# Changing a nanobody against a PapB/FocB family regulator

The surface this nanobody covers is a largely helical face of a PapB/FocB family fimbrial expression transcriptional regulator from Enterobacteriaceae. It combines positively charged arginines and lysines with a small nonpolar patch.

Target sequence: MSSLLNGGKMFLHLRPGEVSDEMFYSLIDLSSIRSEKVVNALRDHFVESKRRVDVCSKYNVNPGYLSIKIKELQGINSKAINYYQHYNQKMGVTKIS

Starting nanobody: EVQLQESGGGLVQAGGSLRLSCAASGSNFSDYEMGWYRQAPGKQREVVAVIDNDEIPSYVDSVKGRFTISRDNAKNTVYLQMNSLKPEDTAVYYCNVESADDGSEEEWGKGTLVTVSS

In silico complex, binder last:
Amino acid sequence: MSSLLNGGKMFLHLRPGEVSDEMFYSLIDLSSIRSEKVVNALRDHFVESKRRVDVCSKYNVNPGYLSIKIKELQGINSKAINYYQHYNQKMGVTKIS
Amino acid sequence: EVQLQESGGGLVQAGGSLRLSCAASGSNFSDYEMGWYRQAPGKQREVVAVIDNDEIPSYVDSVKGRFTISRDNAKNTVYLQMNSLKPEDTAVYYCNVESADDGSEEEWGKGTLVTVSS
Repeated sequence: MSSLLNGGKMFLHLRPGEVSDEMFYSLIDLSSIRSEKVVNALRDHFVESKRRVDVCSKYNVNPGYLSIKIKELQGINSKAINYYQHYNQKMGVTKIS
Repeated sequence: EVQLQESGGGLVQAGGSLRLSCAASGSNFSDYEMGWYRQAPGKQREVVAVIDNDEIPSYVDSVKGRFTISRDNAKNTVYLQMNSLKPEDTAVYYCNVESADDGSEEEWGKGTLVTVSS
């Protein structure tokens, strides 16, 4: 039995290892996250698929703090997808007829 | 597997306090991060506070100094003490557990409503 994801829509979340550098830094730019060690830990987690415990050890980042920042980026991603869906409804390819 | 039961929600005046509880059941809780999230009407669910498997708490800025998360391993329970409540704290509050290593094996409670009147 699995839970649906937080953020309102099924399966719309960032998976570690499936995030490109370009996607990652775009999300960081939309966030308030600026600490170099926190950004590096988040990148290793999302882009390189490193475990949270390993990135916290490597960059000396508090695990609970990292967890909140991961969730912040997930929330930003969810909002961006929602915005894009509305953008598509108004201006997308389905309006070509 | 892990099952979650929340309690302690209700109606409270602004400036008041509530204590939420979430009893978790299952095998081993020492490896789990526990947390509280909230969802206001028309908004997406957002994290409020987490407490990691080393029992170190962390909070979003909007609740720092007002909310305290704690856990009691003997009772397999996580708590959220909410003080100095404001109308913007009105939401359904959800308890959550997940693996501290990678955030997998996520489980959610059914939620408890907190309403803060002005």

Residues are numbered sequentially along each chain, without an antibody numbering scheme. All structures here come from modelling, and the effects on binding are predicted from them rather than measured.

At the start, the binder's Glu33, Glu98 and Asp101 face the target's Lys71, Arg52 and Arg51. The binder's Val50 and Ser58 cover the target's Gly64 and Ile68, while framework residues Tyr37, Gln44 and Val47 lie along the target helix from Lys71 to Lys79. Each trial changes the best binder so far, called the template, and is compared with it.

Trial 1. Together, p.Glu33Tyr and p.Ile56Thr likely make the nanobody a looser binder than the template. Glu33, in CDR1, forms a salt bridge with the target's Lys71 and a hydrogen bond to its Ser67, while Ile56, in CDR2, only grazes the target's Asn62. The variant cannot be placed reliably on the target. Losing the negative charge is a plausible cause, but the two changes cannot be separated here.

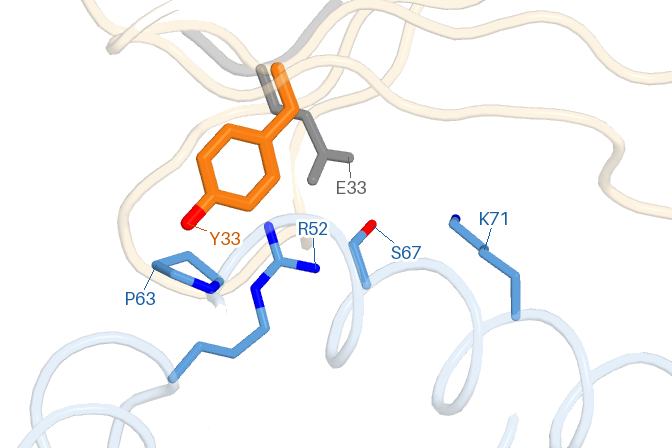
The p.Glu33Tyr change, with the old side chain in gray, the new one in orange and target residues Arg52, Pro63, Ser67 and Lys71 in blue. Each close-up shows one of several predicted models, with close polar atoms joined by dashes; the description keeps to bonds found in a majority of the models.

Trial 2. Predicted affinity decreases following p.Val50Tyr and p.Gly103Asp. Val50, in CDR2, rests against the target's Gly64 and Ile68, and Gly103, in CDR3, brushes its Arg52. No dependable binding arrangement emerges. Tyrosine may be too large for the space valine fills, or aspartate may restrict a loop that glycine leaves flexible.

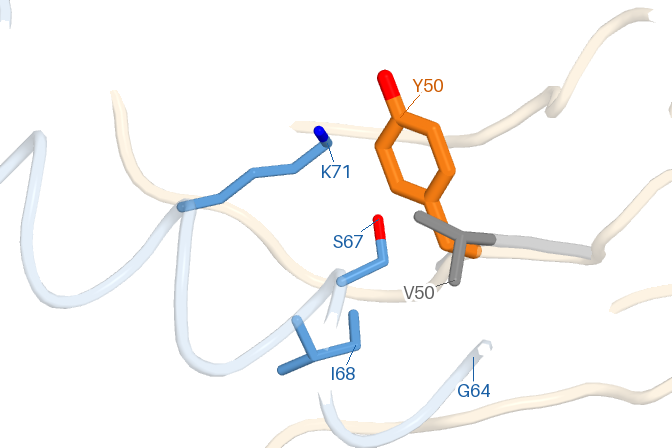
The p.Val50Tyr change beside target residues Gly64, Ser67, Ile68 and Lys71.

Trial 3. With p.Gly103Asn applied, binding is predicted to be greatly reduced, and the modelled complex becomes uncertain. Gly103's faint contact with the target's Arg52 does not explain so large an effect. Glycine can adopt backbone angles that other residues find costly, so CDR3 may need it to hold its shape.

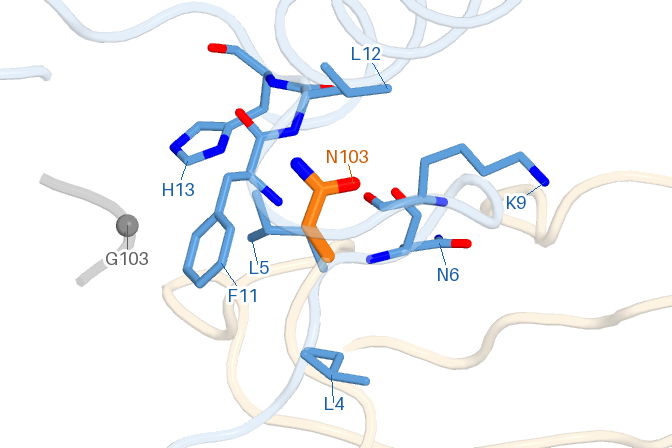
The p.Gly103Asn variant laid onto the template's pose, with target residues including Leu4, Leu5, Phe11 and His13.

Trial 4. The expected effect of p.Tyr59Gln and p.Glu98Phe is much weaker binding. Tyr59, in CDR2, hardly meets the target's Ile68, but Glu98, in CDR3, forms salt bridges with both Arg52 and Lys71 of the target. The variant has no trustworthy position. Phenylalanine cannot replace those charge pairs, which makes it the likelier culprit, though Gln59 may contribute.

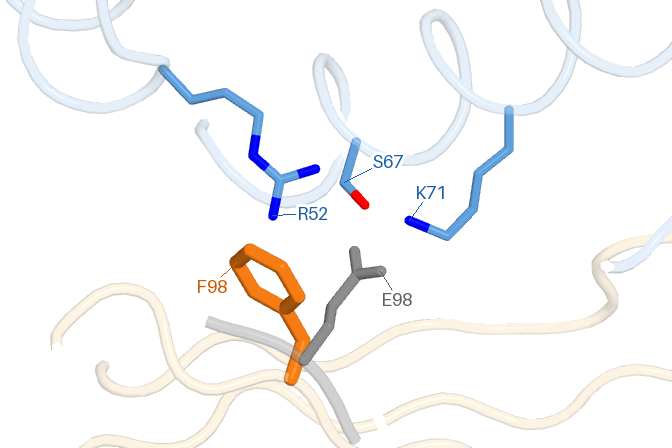
The p.Glu98Phe change laid onto the template's pose, near target residues Arg52, Ser67 and Lys71.

Trial 5. On its own, p.Glu33Val likely gives a looser binder than the template. Valine offers neither a charge for the target's Lys71 nor a side-chain hydrogen bond for its Ser67, and the complex is no longer modelled with confidence. This suggests that Glu33's polar contacts help locate the nanobody.

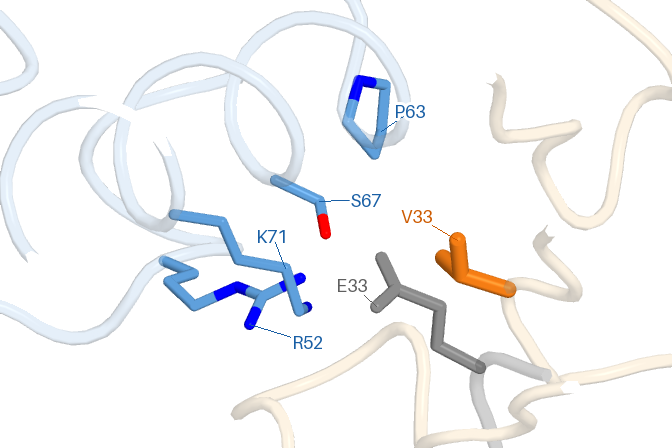
The p.Glu33Val change with target residues Arg52, Pro63, Ser67 and Lys71.

Trial 6. Following p.Ser58Arg and p.Asp102Leu, computed affinity falls sharply. Ser58, in CDR2, sits against the target's Gly64 and Ile68 and hydrogen-bonds to the backbone of its Tyr65. Asp102, in CDR3, lies just within reach of the target's Arg52. The variant's placement is unresolved. Arginine could crowd a close fit, and both changes make the binder more positive against an already positive surface.

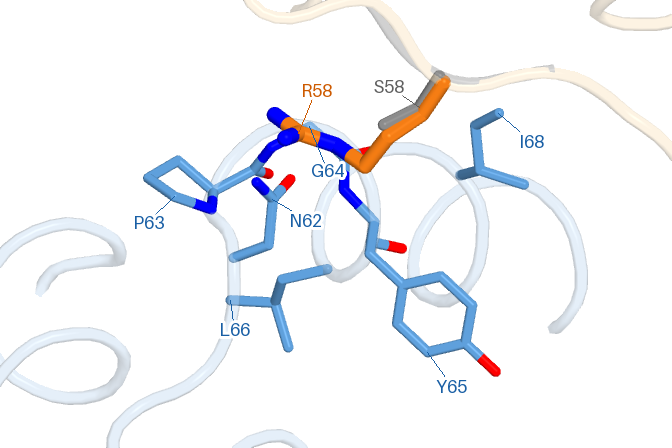
The p.Ser58Arg change laid onto the template's pose, with target residues Asn62 through Leu66 and Ile68.

Trial 7. With p.Ala100Ile applied, binding is presumably enhanced. Ala100, in CDR3, makes only glancing contact with the target's Arg52, whereas Ile100 hydrogen-bonds to it through the binder's backbone. Since the side chain does not make that bond, branched isoleucine may help by steadying the loop in a suitable shape. This variant becomes the template.

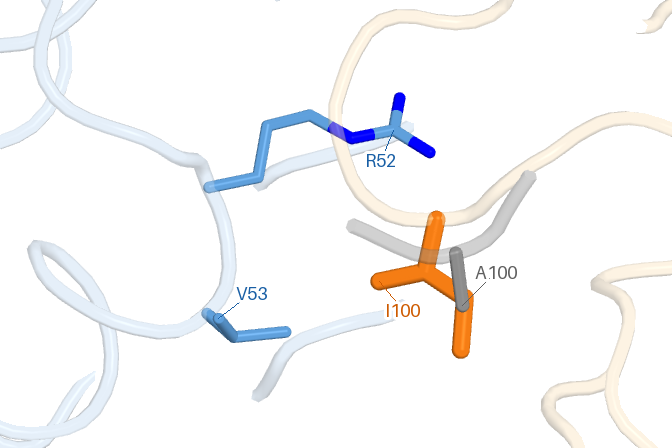
The p.Ala100Ile change next to target residues Arg52 and Val53.

Trial 8. The likely effect of p.Glu33Tyr, now alone and on the Ile100 template, is that binding gets much weaker. Glutamate's links to the target's Ser67 and Lys71 give way to an unreliable model of the complex. Tyrosine can hydrogen-bond, but it is bulky and uncharged. The predicted loss therefore does not require the position 56 change that accompanied it in trial 1.

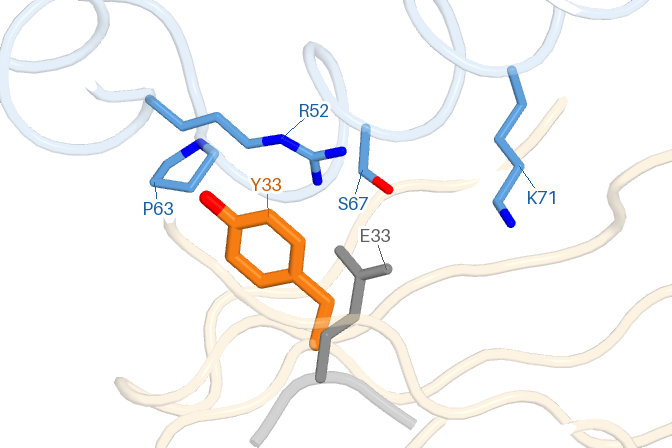
The p.Glu33Tyr change on its own, with target residues Arg52, Pro63, Ser67 and Lys71.

Trial 9. The p.Ser99Lys change likely leaves the binder neither tighter nor looser. Ser99, in CDR3, has a backbone hydrogen bond to the target's Arg52, while Lys99 keeps no consistent contact. The binder's Ile100 and Asp101 now both press against Arg52, and Asp101 gains a hydrogen bond to that residue's backbone, which may compensate. The template keeps serine.

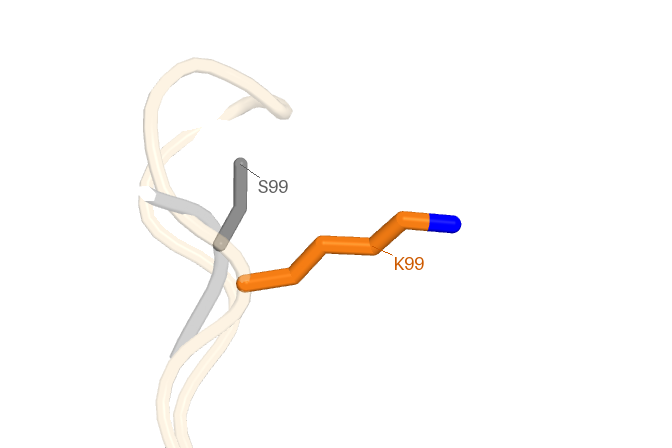
The p.Ser99Lys change, with no target residue close enough to be drawn.

Trial 10. Predicted affinity drops steeply following p.Glu98Tyr and p.Ile100Arg. In the template, Glu98 pairs with the target's Arg52 and Lys71, and Ile100's backbone bonds to Arg52. The variant finds no convincing fit. Removing an acid and adding a base beside these positive residues could turn attraction into repulsion, although neither change is tested alone.

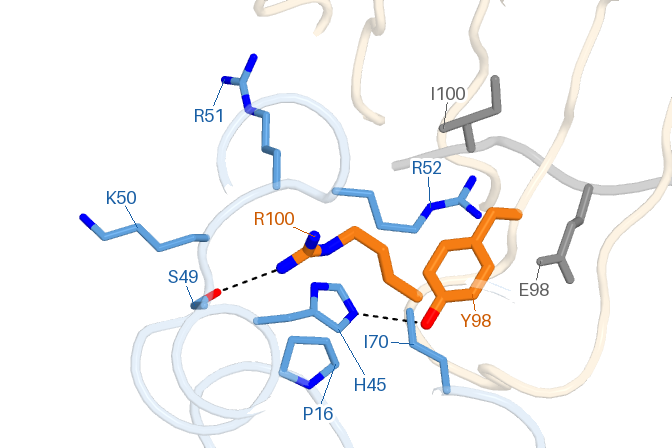
The p.Glu98Tyr and p.Ile100Arg changes, with target residues including His45, Lys50, Arg51 and Arg52.

Trial 11. With p.Glu33Asp applied, binding is expected to be greatly reduced, and the nanobody's position becomes doubtful. Aspartate keeps the charge but is one carbon shorter, so it may fail to reach the target's Lys71 and Ser67 together. Alongside the valine and tyrosine results, this suggests that position 33 needs both charge and length.

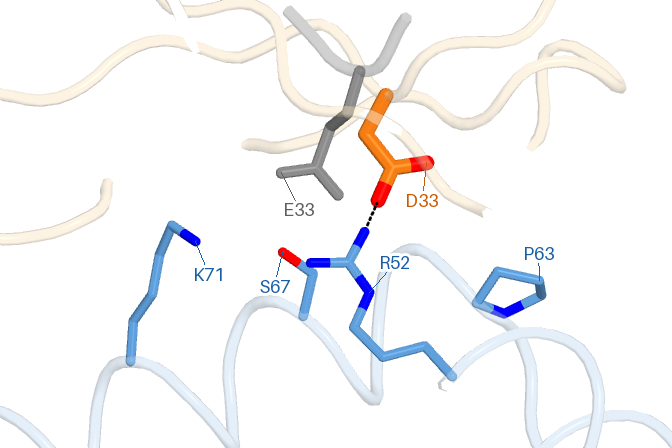
The p.Glu33Asp change with target residues Arg52, Pro63, Ser67 and Lys71.

Trial 12. The predicted effect of p.Ser99Asp is that binding stays about the same. Position 99 trades its backbone hydrogen bond to the target's Arg52 for a marginal contact, while the binder's Asp101 gains packing against the target's Val53. With either charge tolerated, this side chain probably contributes little. The template is unchanged.

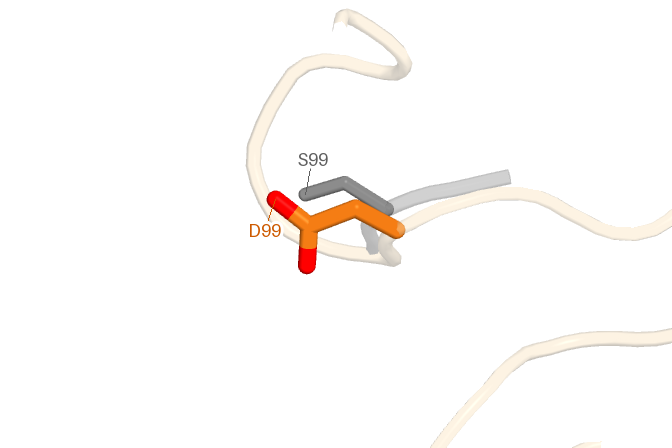
The p.Ser99Asp change, with no target residue near enough to appear.

Trial 13. The p.Ser58Asp change likely makes a much looser binder. In this template, Ser58 hydrogen-bonds to the target's Asn62 as well as its Tyr65 backbone, and nestles against its Gly64 and Ile68. No credible complex is found with aspartate. A larger, charged group may be hard to bury here, however positive the surrounding surface is.

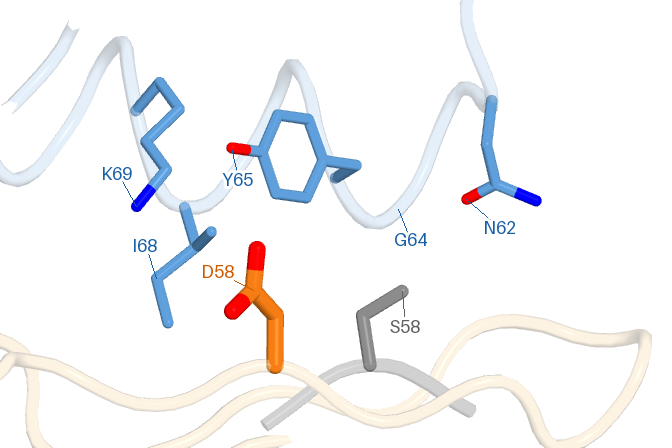
The p.Ser58Asp change among target residues Asn62, Gly64, Tyr65, Ile68 and Lys69.

Trial 14. Modelled affinity decreases following p.Phe29Ile. Neither side chain at this CDR1 position makes lasting contact with the target, yet the binder's Ser58 loses its packing against the target's Ile68. The effect appears indirect: phenylalanine may support the nanobody's loops from within, though the contacts do not establish how.

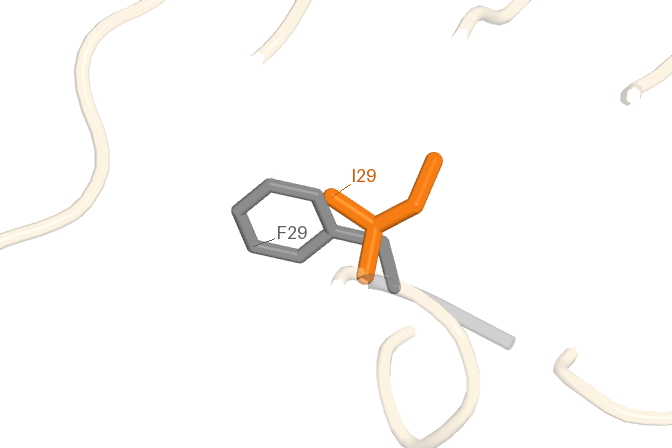
The p.Phe29Ile change, with no target residue within drawing distance.

Trial 15. With p.Glu98Gln and p.Asp101Trp applied, binding is presumably much reduced. These CDR3 acids form the template's salt bridges from Glu98 to the target's Arg52 and Lys71, and from Asp101 to its Arg51. The variant's binding mode is unclear. Both charges disappear and tryptophan adds bulk, so either change could be responsible.

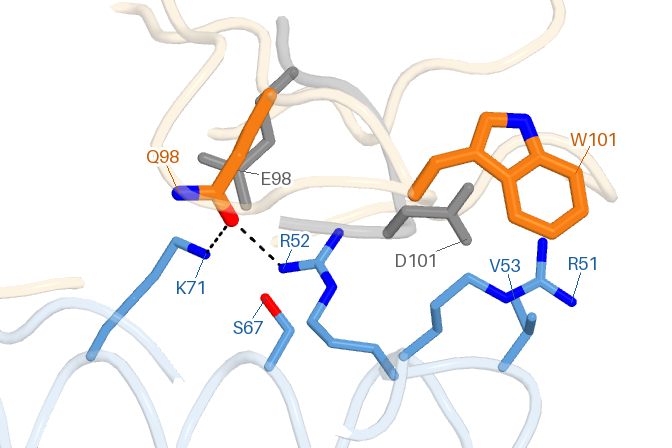
The p.Asp101Trp and p.Glu98Gln changes with target residues Arg51, Arg52, Val53, Ser67 and Lys71.

Trial 16. The likely effect of p.Ser58Gly and p.Ser104Gly is that binding gets much stronger. Gly58 gives up serine's hydrogen bonds and only skims the target's Gly64 and Ile68. Position 104, in CDR3, has no persistent contact before or after. The nanobody shifts, so that its Glu33 gains a salt bridge to the target's Arg52, its Ile56 meets Pro63 and its Val60 meets Ile68. In exchange, the binder's Glu98 and Asp101 lose their salt bridges to Arg52 and Arg51 respectively, and its Val50 leaves Gly64. Removing a side chain at 58 may let the binder settle differently, but added flexibility at 104 could also matter. Both changes are carried forward.

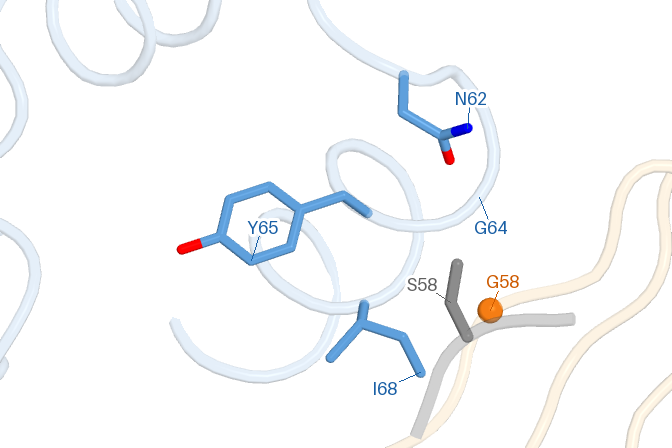
The p.Ser58Gly change beside target residues Asn62, Gly64, Tyr65 and Ile68.

The best design overall carries p.Ser58Gly, p.Ala100Ile and p.Ser104Gly. It has a confidently modelled interface and is predicted to bind far more tightly than the starting nanobody.

Final nanobody: EVQLQESGGGLVQAGGSLRLSCAASGSNFSDYEMGWYRQAPGKQREVVAVIDNDEIPGYVDSVKGRFTISRDNAKNTVYLQMNSLKPEDTAVYYCNVESIDDGGEEEWGKGTLVTVSS

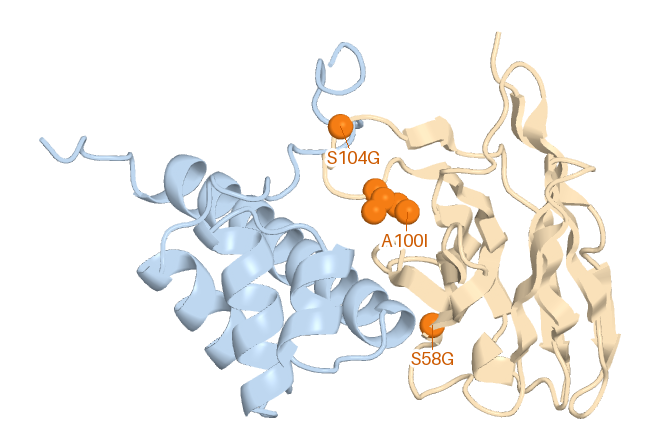
The whole final complex, with the target in pale blue, the binder in pale orange and the side chains that differ from the start as orange spheres.

For this target, the predictions favor acids placed precisely against its basic residues. The clearest case is the binder's Glu33, which finally reaches the target's Arg52, Lys71 and Ser67. The binder's Glu98 also pairs with Lys71, and its Asp101 lies against Arg51 and Arg52, though these two acids are only ever replaced alongside other changes.

Around those charges, the models favor nonpolar packing: the binder's Val47, Val50 and Val60 on the target's Ile68, Ile56 on Pro63, Tyr37 and Val47 on Lys71, and Ile100 on Arg52. They also favor a very small residue at binder position 58, with glycine at 58 and 104 supported as a pair, while position 99 tolerates either charge. They argue against shortening or neutralizing Glu33, stripping acids from CDR3, putting bulk or charge at 58, and replacing Gly103 or Phe29, which seem to matter despite having little or no contact with the target.